Nanobody variants against a Sneathiella DUF3253 protein

A lone tryptophan stood out among the alanines and charged side chains of a largely helical site on the target, the DUF3253 domain-containing protein from Sneathiella. A nanobody (VHH) was varied against this site, and each round of replacements was made on the best design so far, called the template. Every structure and every effect on binding was a computer prediction, and none was measured.

Target sequence: MTDARNKSDDEATSPAEEDPVIGYILRAVSSGKDVAPQEIAAAIAADRAKPTAPEDIWRKYMTAVRQQAIHLARQDKLLIIRKGEVADPNDFKGLYKLRKVSSD

Starting nanobody: QVQLQESGGGLVQPGGSLRLSCAASGFTSILYVMSWVRQAPGEGREWVSSIHGFSEKTYYADSVKGRFTIARDNVKNTLYLLMDSLKSDDTAVYYCARSNLLLGLNNASWGQGTQVTVSS

Modelled complex:
Amino acid sequence: MTDARNKSDDEATSPAEEDPVIGYILRAVSSGKDVAPQEIAAAIAADRAKPTAPEDIWRKYMTAVRQQAIHLARQDKLLIIRKGEVADPNDFKGLYKLRKVSSD
Amino acid sequence: QVQLQESGGGLVQPGGSLRLSCAASGFTSILYVMSWVRQAPGEGREWVSSIHGFSEKTYYADSVKGRFTIARDNVKNTLYLLMDSLKSDDTAVYYCARSNLLLGLNNASWGQGTQVTVSS
């Protein structure tokens, strides 16, 4: 039998906490490579947009990606990277990338 | 510096099977549409199969449906094409391509290709 932690974690990760953007971000960084938020927004748009959507629909997802990236970084579940260095999720400006948190 | 390297091609008898691989570097493949496109001697390029980014939905040309399977390993950043029940008409150079769904194959990045030859 699986231990209680696995069952509890599975239930805790289900719908009450889930903005789907969080899942997209975490999957996008899972390889450990730094990923630009524009790439993630474009990929979300490609996954979810209707065929009739405008070509720039990905811009709709940019704010959501930024908001959820900040949320995750405040929880130490994601790193925000500026100019190759970890940035403060509460105070950063300009271009950034997202990086997976090391699992050790 | 996007790079795509195909491998796994070879000579195979009709009815045989092959697995093609495409090692990707310089980008995260789950963020993009990954495709296989083939070109037979003296012909234009023919789209074979695609796998979409996050949804991982798969699509096939009618000529290969039921015989070929596209797959992606997101940990290894590698795309596969599992080819079964091969026919002489499947003889071609097979290319791996990365594209954005919104921009299509017109702005794709391409590998150098791997030769598949189906001959008795």

Residues were numbered sequentially along each chain, not by an antibody scheme. All replacements were in the binder, and target residues are labelled as such.

Round 1. CDR1 received three replacements: G to E at position 26, F to D at position 27 and L to Y at position 31. G26 had no stable contact, F27 grazed target K33, and L31 lay against target A28, E39 and A43. The set was predicted to weaken binding. No reliable pose emerged. Tyrosine may have been too large for the leucine's place, but the two new acids could also have been responsible.

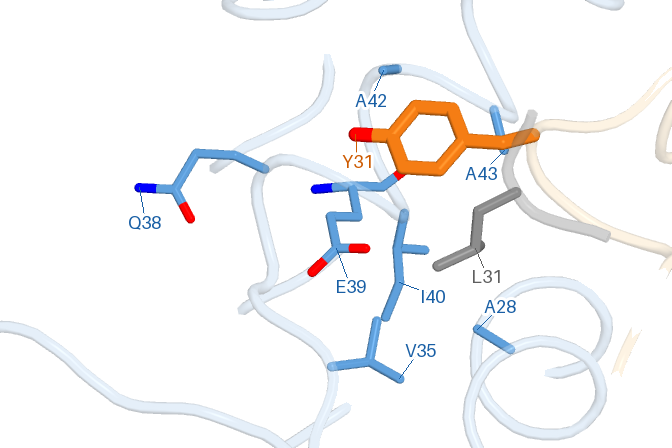
L to Y at position 31 near target A28, E39 and A43, with the old side chain gray, the new one orange and target residues blue. Throughout, dashed lines are the polar contacts of just the one model drawn; some don't hold up in repeat predictions, and the text doesn't count them.

Round 2. The replacements were T to I at position 28, E to G at position 56 and N to Y at position 100. T28 had skimmed target A28, S31, K33 and V35, E56 had formed a salt bridge with target R27, and N100 had no regular partner. The result was a predicted loss, and the variant could not be placed with confidence. Removing the charge pair was one possible cost, though it was not tested alone.

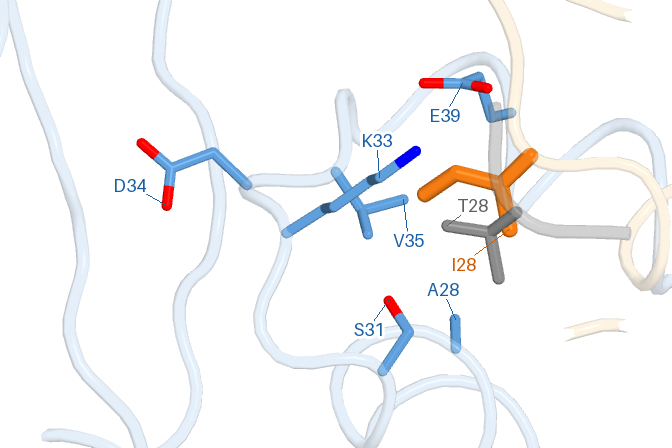
T to I at position 28, beside target A28, S31, K33 and V35.

Round 3. S to T at position 55 was paired with L to F at position 101. S55 in CDR2 had hydrogen-bonded to target D47 through both backbone and side chain, while L101 in CDR3 rested on target A46. The pair was predicted to impair binding. Both replacements added bulk at a contact, which suggested crowding, but there was no dependable structure to confirm it.

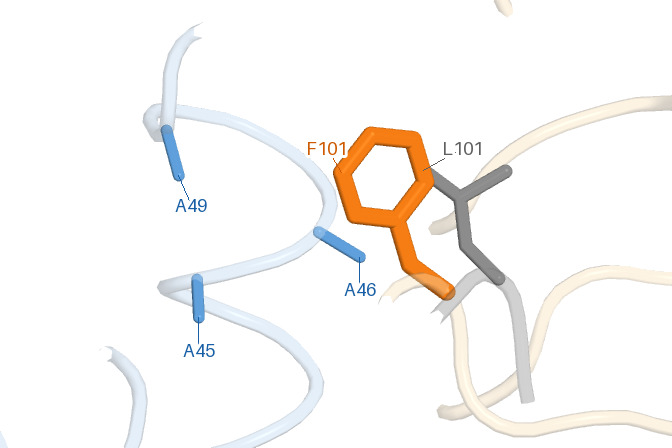
L to F at position 101, with target A45, A46 and A49.

Round 4. This round combined T to Q at position 28 with K to R at position 57. T28 had only brushed the target around S31 and K33, and K57 had made no lasting contact. By the score, the variant was inferior to the template. Its pose was uncertain, and the old contacts did not explain why such mild, peripheral changes mattered.

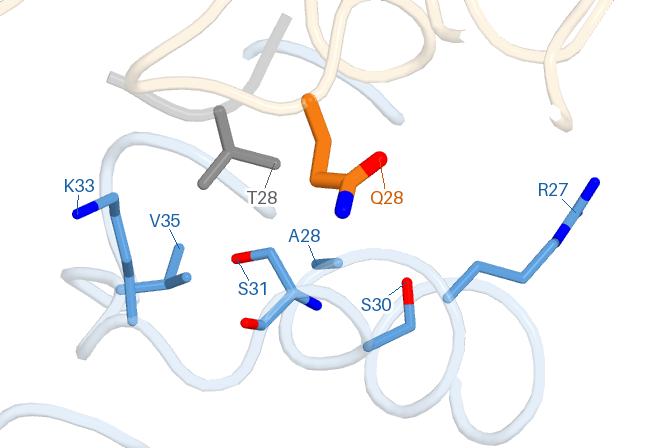
T to Q at position 28, near target A28, S31 and K33.

Round 5. Two leucines were exchanged, L to V at position 31 and L to M at position 101. The first had touched target A28, E39 and A43, and the second target A46. Binding was predicted to weaken, and no convincing complex formed. Both new residues were hydrophobic, so length and shape probably mattered at one or both positions.

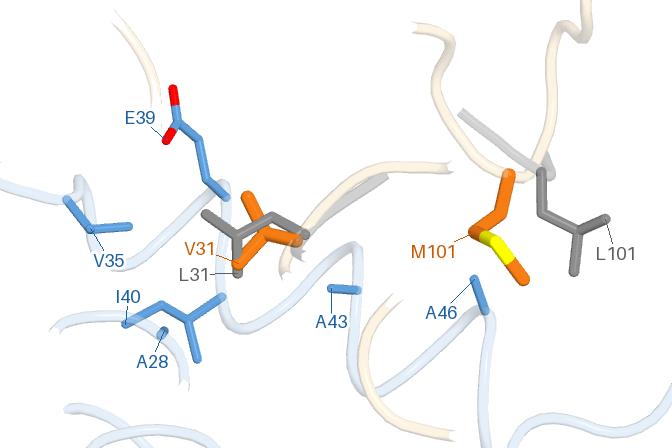
L to V at position 31 and L to M at position 101, with target A28, E39, A43 and A46.

Round 6. T to W at position 28 came with L to I at position 31. T28 had sat at the rim by target K33, and L31 against target A28, E39 and A43. A predicted loss followed, without a settled pose. Isoleucine branches closer to the backbone than leucine and may have fitted differently, but its effect could not be separated from that of the large tryptophan.

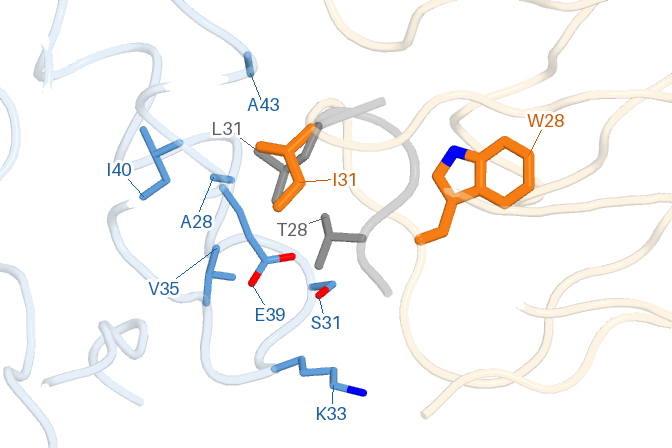
L to I at position 31 and T to W at position 28, with target A28, K33, V35 and E39.

Round 7. Arginine entered twice, as I to R at position 30 and S to R at position 55. I30 had leaned on target R27, and S55 had bonded to target D47. These replacements were predicted to impair binding, leaving the starting design as the template. The arrangement of the chains was unresolved. Repulsion from target R27 may have outweighed any attraction to target D47.

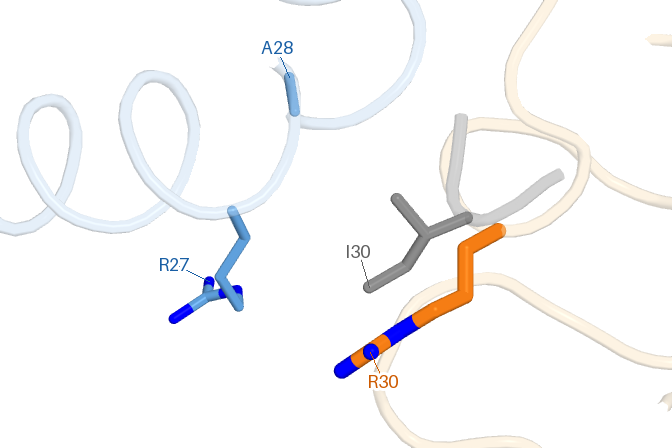
I to R at position 30, beside target R27 and A28.

Round 8. Two side chains were removed by S to G at position 55 and L to G at position 102. S55 had bonded to target D47, whereas L102 had no consistent contact. The outcome was a large predicted gain, and the variant became the template. In a shifted pose, G55 kept the backbone bond to target D47 and G102 grazed target E55. L31 reached target V35, Y32 packed against target E39, and K57 bonded to the backbone of target D47. F54 left target I44 and D47, and E56 lost its salt bridge to target R27. Glycine at 102 may have let CDR3 settle by shedding an unused side chain, although neither replacement was isolated.

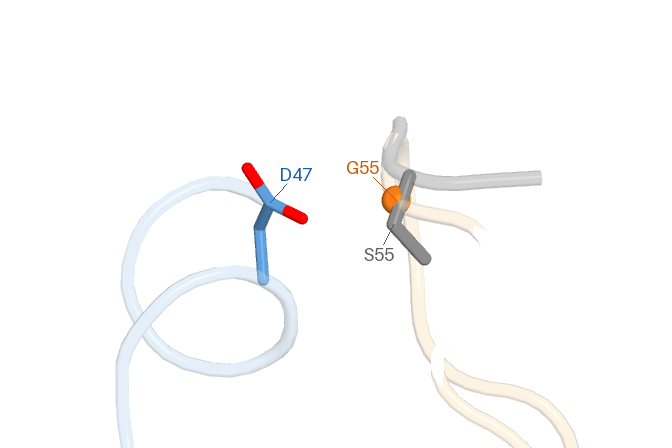
S to G at position 55, next to target D47.

Round 9. The replacements were F to I at position 54, G to S at position 55 and L to T at position 103. F54 had covered target Y24, R27, A28 and A43, with a backbone bond to that arginine. G55 had bonded to target D47, and L103 had touched target A46. The combination was predicted to strengthen binding and was carried forward. The pose moved again, with I54 keeping the phenylalanine's contacts and T103 spanning target A45 and A46. S55 and H52 both hydrogen-bonded to target D47, while K57 lost its bond there and L31 left target A43. Paired donors around the carboxylate plausibly helped, but the credit belonged to the whole set.

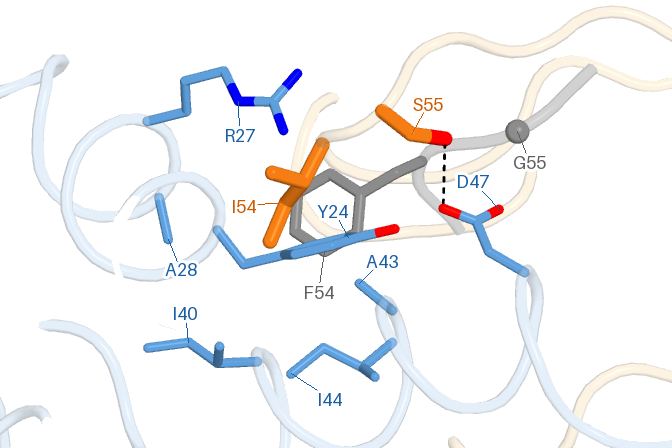
F to I at position 54 and G to S at position 55, with target Y24, R27, A43 and D47.

Round 10. H to T at position 52, L to V at position 101 and N to R at position 106 were made together. H52 had touched target A46 and bonded to target D47, L101 now lay among target Q38, E39, A42 and W58, and N106 just reached target E55. Binding was predicted to weaken sharply. No trustworthy pose remained. Valine may have been too short to reach the tryptophan, though either other replacement could have contributed.

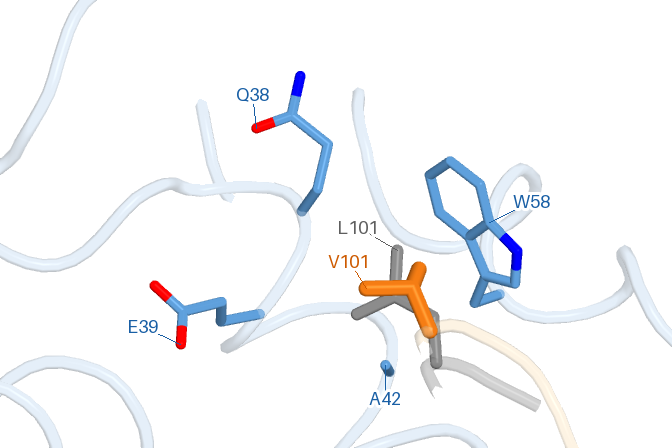
L to V at position 101, among target Q38, E39, A42 and W58.

Round 11. S to G at position 55 accompanied T to L at position 103. The serine had bonded to target D47, and the threonine had covered target A45 and A46. This variant was far inferior by the score. L103 touched only target A46. G55, I54 and K57 made backbone-mediated bonds with target D47, and L31 traded target V35 for A43, but H52 lost both target A46 and D47. The new bonds apparently could not substitute for those of serine and histidine.

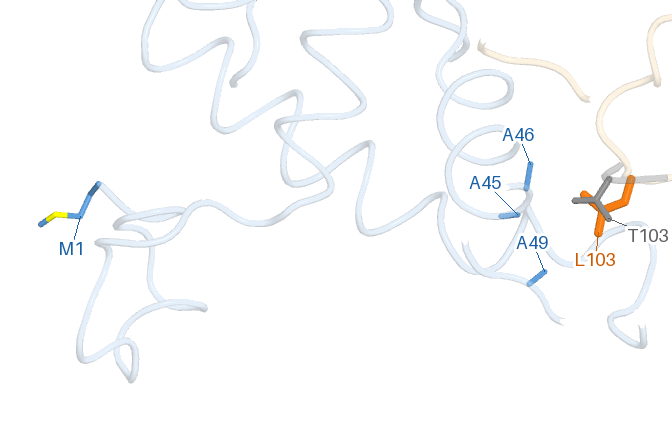
T to L at position 103, with target A45, A46 and A49.

Round 12. I to F at position 54 was combined with S to G at position 55. I54 had occupied the patch of target Y24, R27, A28 and A43, next to the bond between S55 and target D47. The pair was predicted to impair binding. F54 covered the same patch without the backbone bond to target R27, G55 made no stable contact, and H52 again let go of target D47. Together with round 11, this suggested that S55 helped hold the histidine in place.

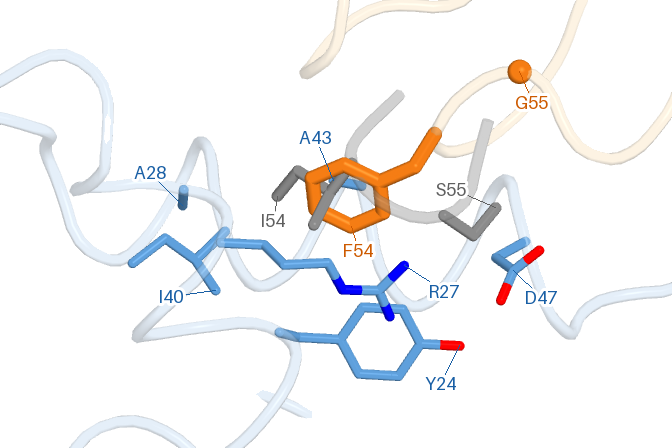
I to F at position 54 and S to G at position 55, with target Y24, R27, A43 and D47.

Round 13. The variant carried L to Y at position 31 and I to K at position 54. L31 had contacted target A28, V35 and E39, and I54 the adjoining patch from target Y24 to A43. The predicted loss was large, with no credible pose. A larger ring and a charge were probably hard to accommodate on this mostly nonpolar surface.

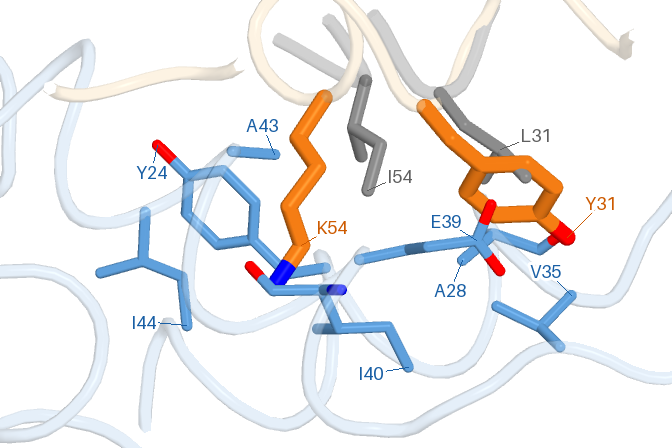
L to Y at position 31 and I to K at position 54, laid onto the template's pose near target Y24, A28, V35 and E39.

Round 14. CDR3 received G to R at position 102 and T to R at position 103. G102 had lightly touched target E55, and T103 had rested on target A45 and A46. The two arginines were predicted to weaken binding greatly, and the binder had no well-defined placement. Despite the nearby glutamate, long charged chains may have suited neither the loop's shape nor the alanine surface.

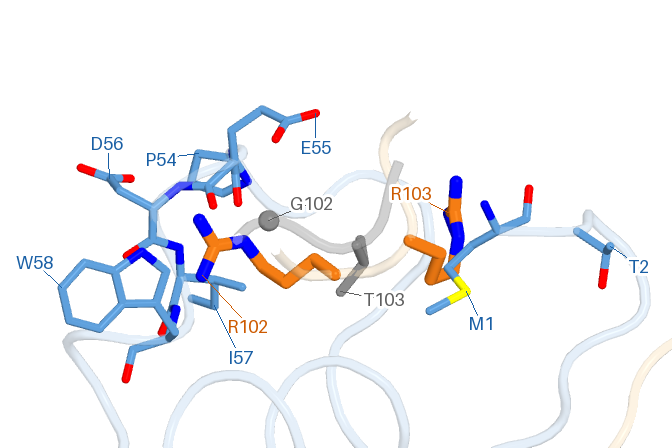
G to R at position 102 and T to R at position 103, overlaid on the template's pose near target E55, D56, I57 and W58.

Round 15. Rings were introduced by L to Y at position 31 and L to F at position 101. L31 had met target A28, V35 and E39, and L101 target Q38, E39, A42 and W58. By the score, the result was far inferior to the template. The complex could not be modelled reliably. Rigid aromatic rings perhaps followed the helical surface less well than leucines did.

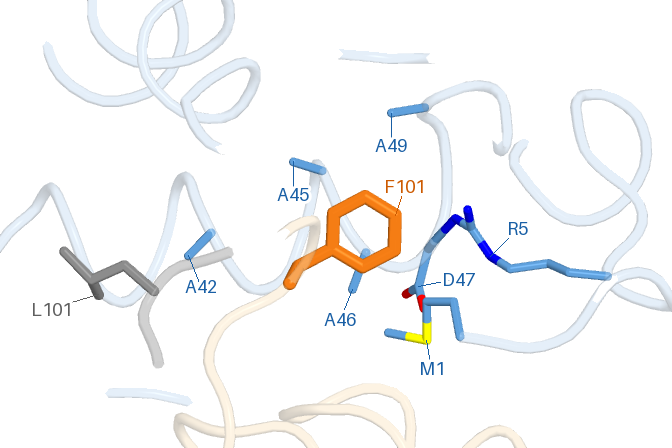
L to F at position 101, superimposed on the template's pose near target A42, A45 and A46.

Round 16. H to T at position 52 was joined by G to P at position 102. H52 had engaged target A46 and D47, while G102 skimmed target E55. A large predicted loss resulted. T52 kept both of the histidine's contacts and P102 brushed target A46, but the pose shifted. I54 lost target A28 and A43, and L101 exchanged target Q38 for I57. Proline may have forced CDR3 into a shape that disturbed packing elsewhere, although a role for threonine was not excluded.

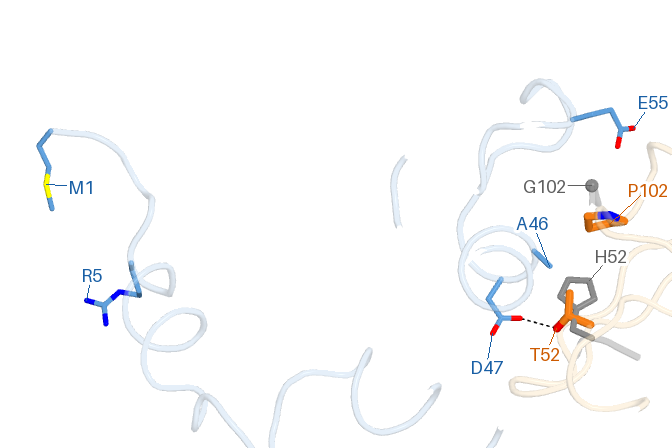
H to T at position 52 and G to P at position 102, with target A46, D47 and E55.

Round 17. The replacements were T to E at position 28, G to A at position 53 and I to R at position 54. T28 and G53 had made glancing contact with target K33 and A43, respectively, and I54 had packed against target Y24, R27, A28 and A43. The set was predicted to impair binding severely and gave no dependable pose. As in round 13, a positive charge at 54, close to target R27, was a plausible but unisolated cause.

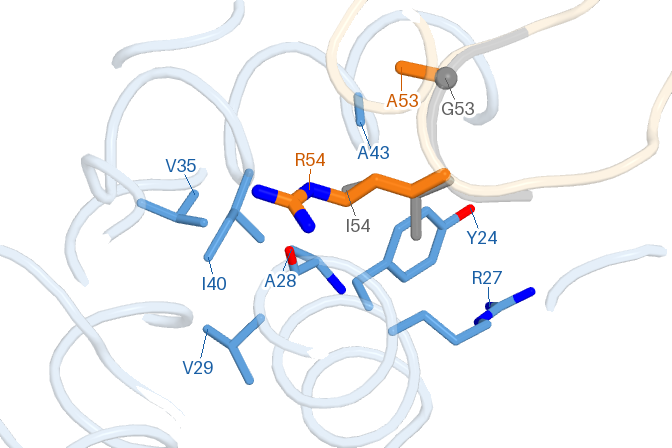
I to R at position 54 and G to A at position 53, laid onto the template's pose near target Y24, R27, A28 and A43.

Round 18. T to Q at position 28 was paired with T to L at position 103. T28 had only grazed target K33, and T103 had lain on target A45 and A46. The pair was predicted to improve binding and became the template. Q28 hydrogen-bonded to target S31 and packed against target K33, while L103 kept both alanines and added target I57. Longer side chains seemed to extend the interface at both edges. Each had appeared in a predicted loss, in rounds 4 and 11, so the accompanying residues and the pose probably mattered.

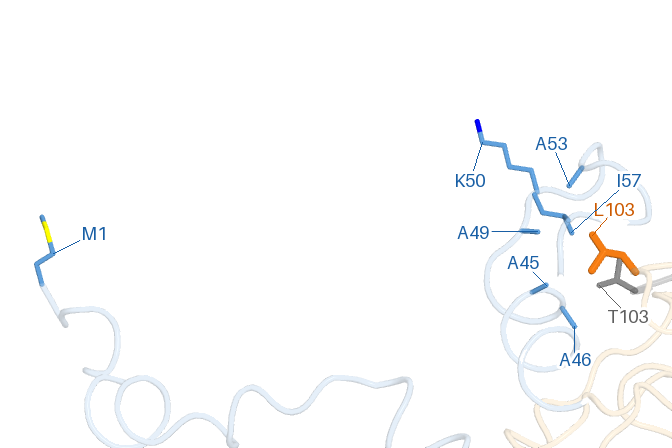
T to L at position 103, with target A45, A46 and I57.

The round 18 design was the best overall, with a confidently modelled interface and a large predicted gain over the start. Its net replacements were T to Q at position 28, F to I at position 54 and L to G at position 102.

Final nanobody: QVQLQESGGGLVQPGGSLRLSCAASGFQSILYVMSWVRQAPGEGREWVSSIHGISEKTYYADSVKGRFTIARDNVKNTLYLLMDSLKSDDTAVYYCARSNLGLGLNNASWGQGTQVTVSS

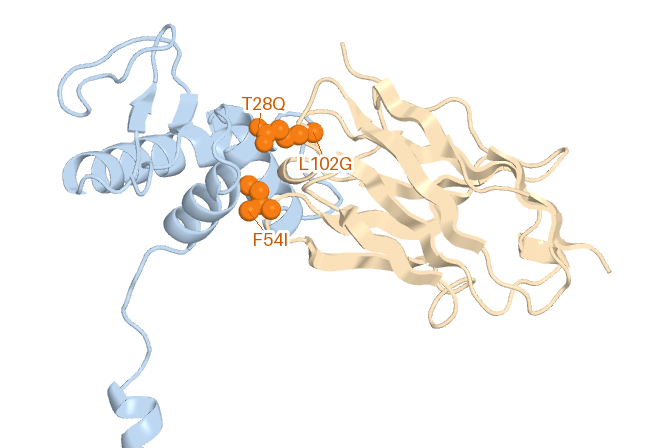
The whole final complex, with the target pale blue, the binder pale orange and side chains that differ from the start as orange spheres.

The predictions favored medium-sized aliphatic side chains against this target's helices. Binder L31 lay on target A28, V35 and E39, and I54 on target Y24, R27, A28, I40 and A43. In CDR3, L101 met target Q38, E39, A42 and W58, and L103 met target A45, A46 and I57, with glycine between the two leucines. Around this packing, the favored polar contacts were hydrogen bonds: H52 and S55 to target D47, Y32 to target E39, Q28 to target S31, N106 to target E55, and the backbone bond of I54 to target R27.

Because replacements always came in groups, the case against any single one remained an inference. The predictions disfavored variants that replaced leucine at 31 or 101, put a positive charge at 54, placed proline at 102 or arginines at 102 and 103, or removed S55 once it shared target D47 with H52.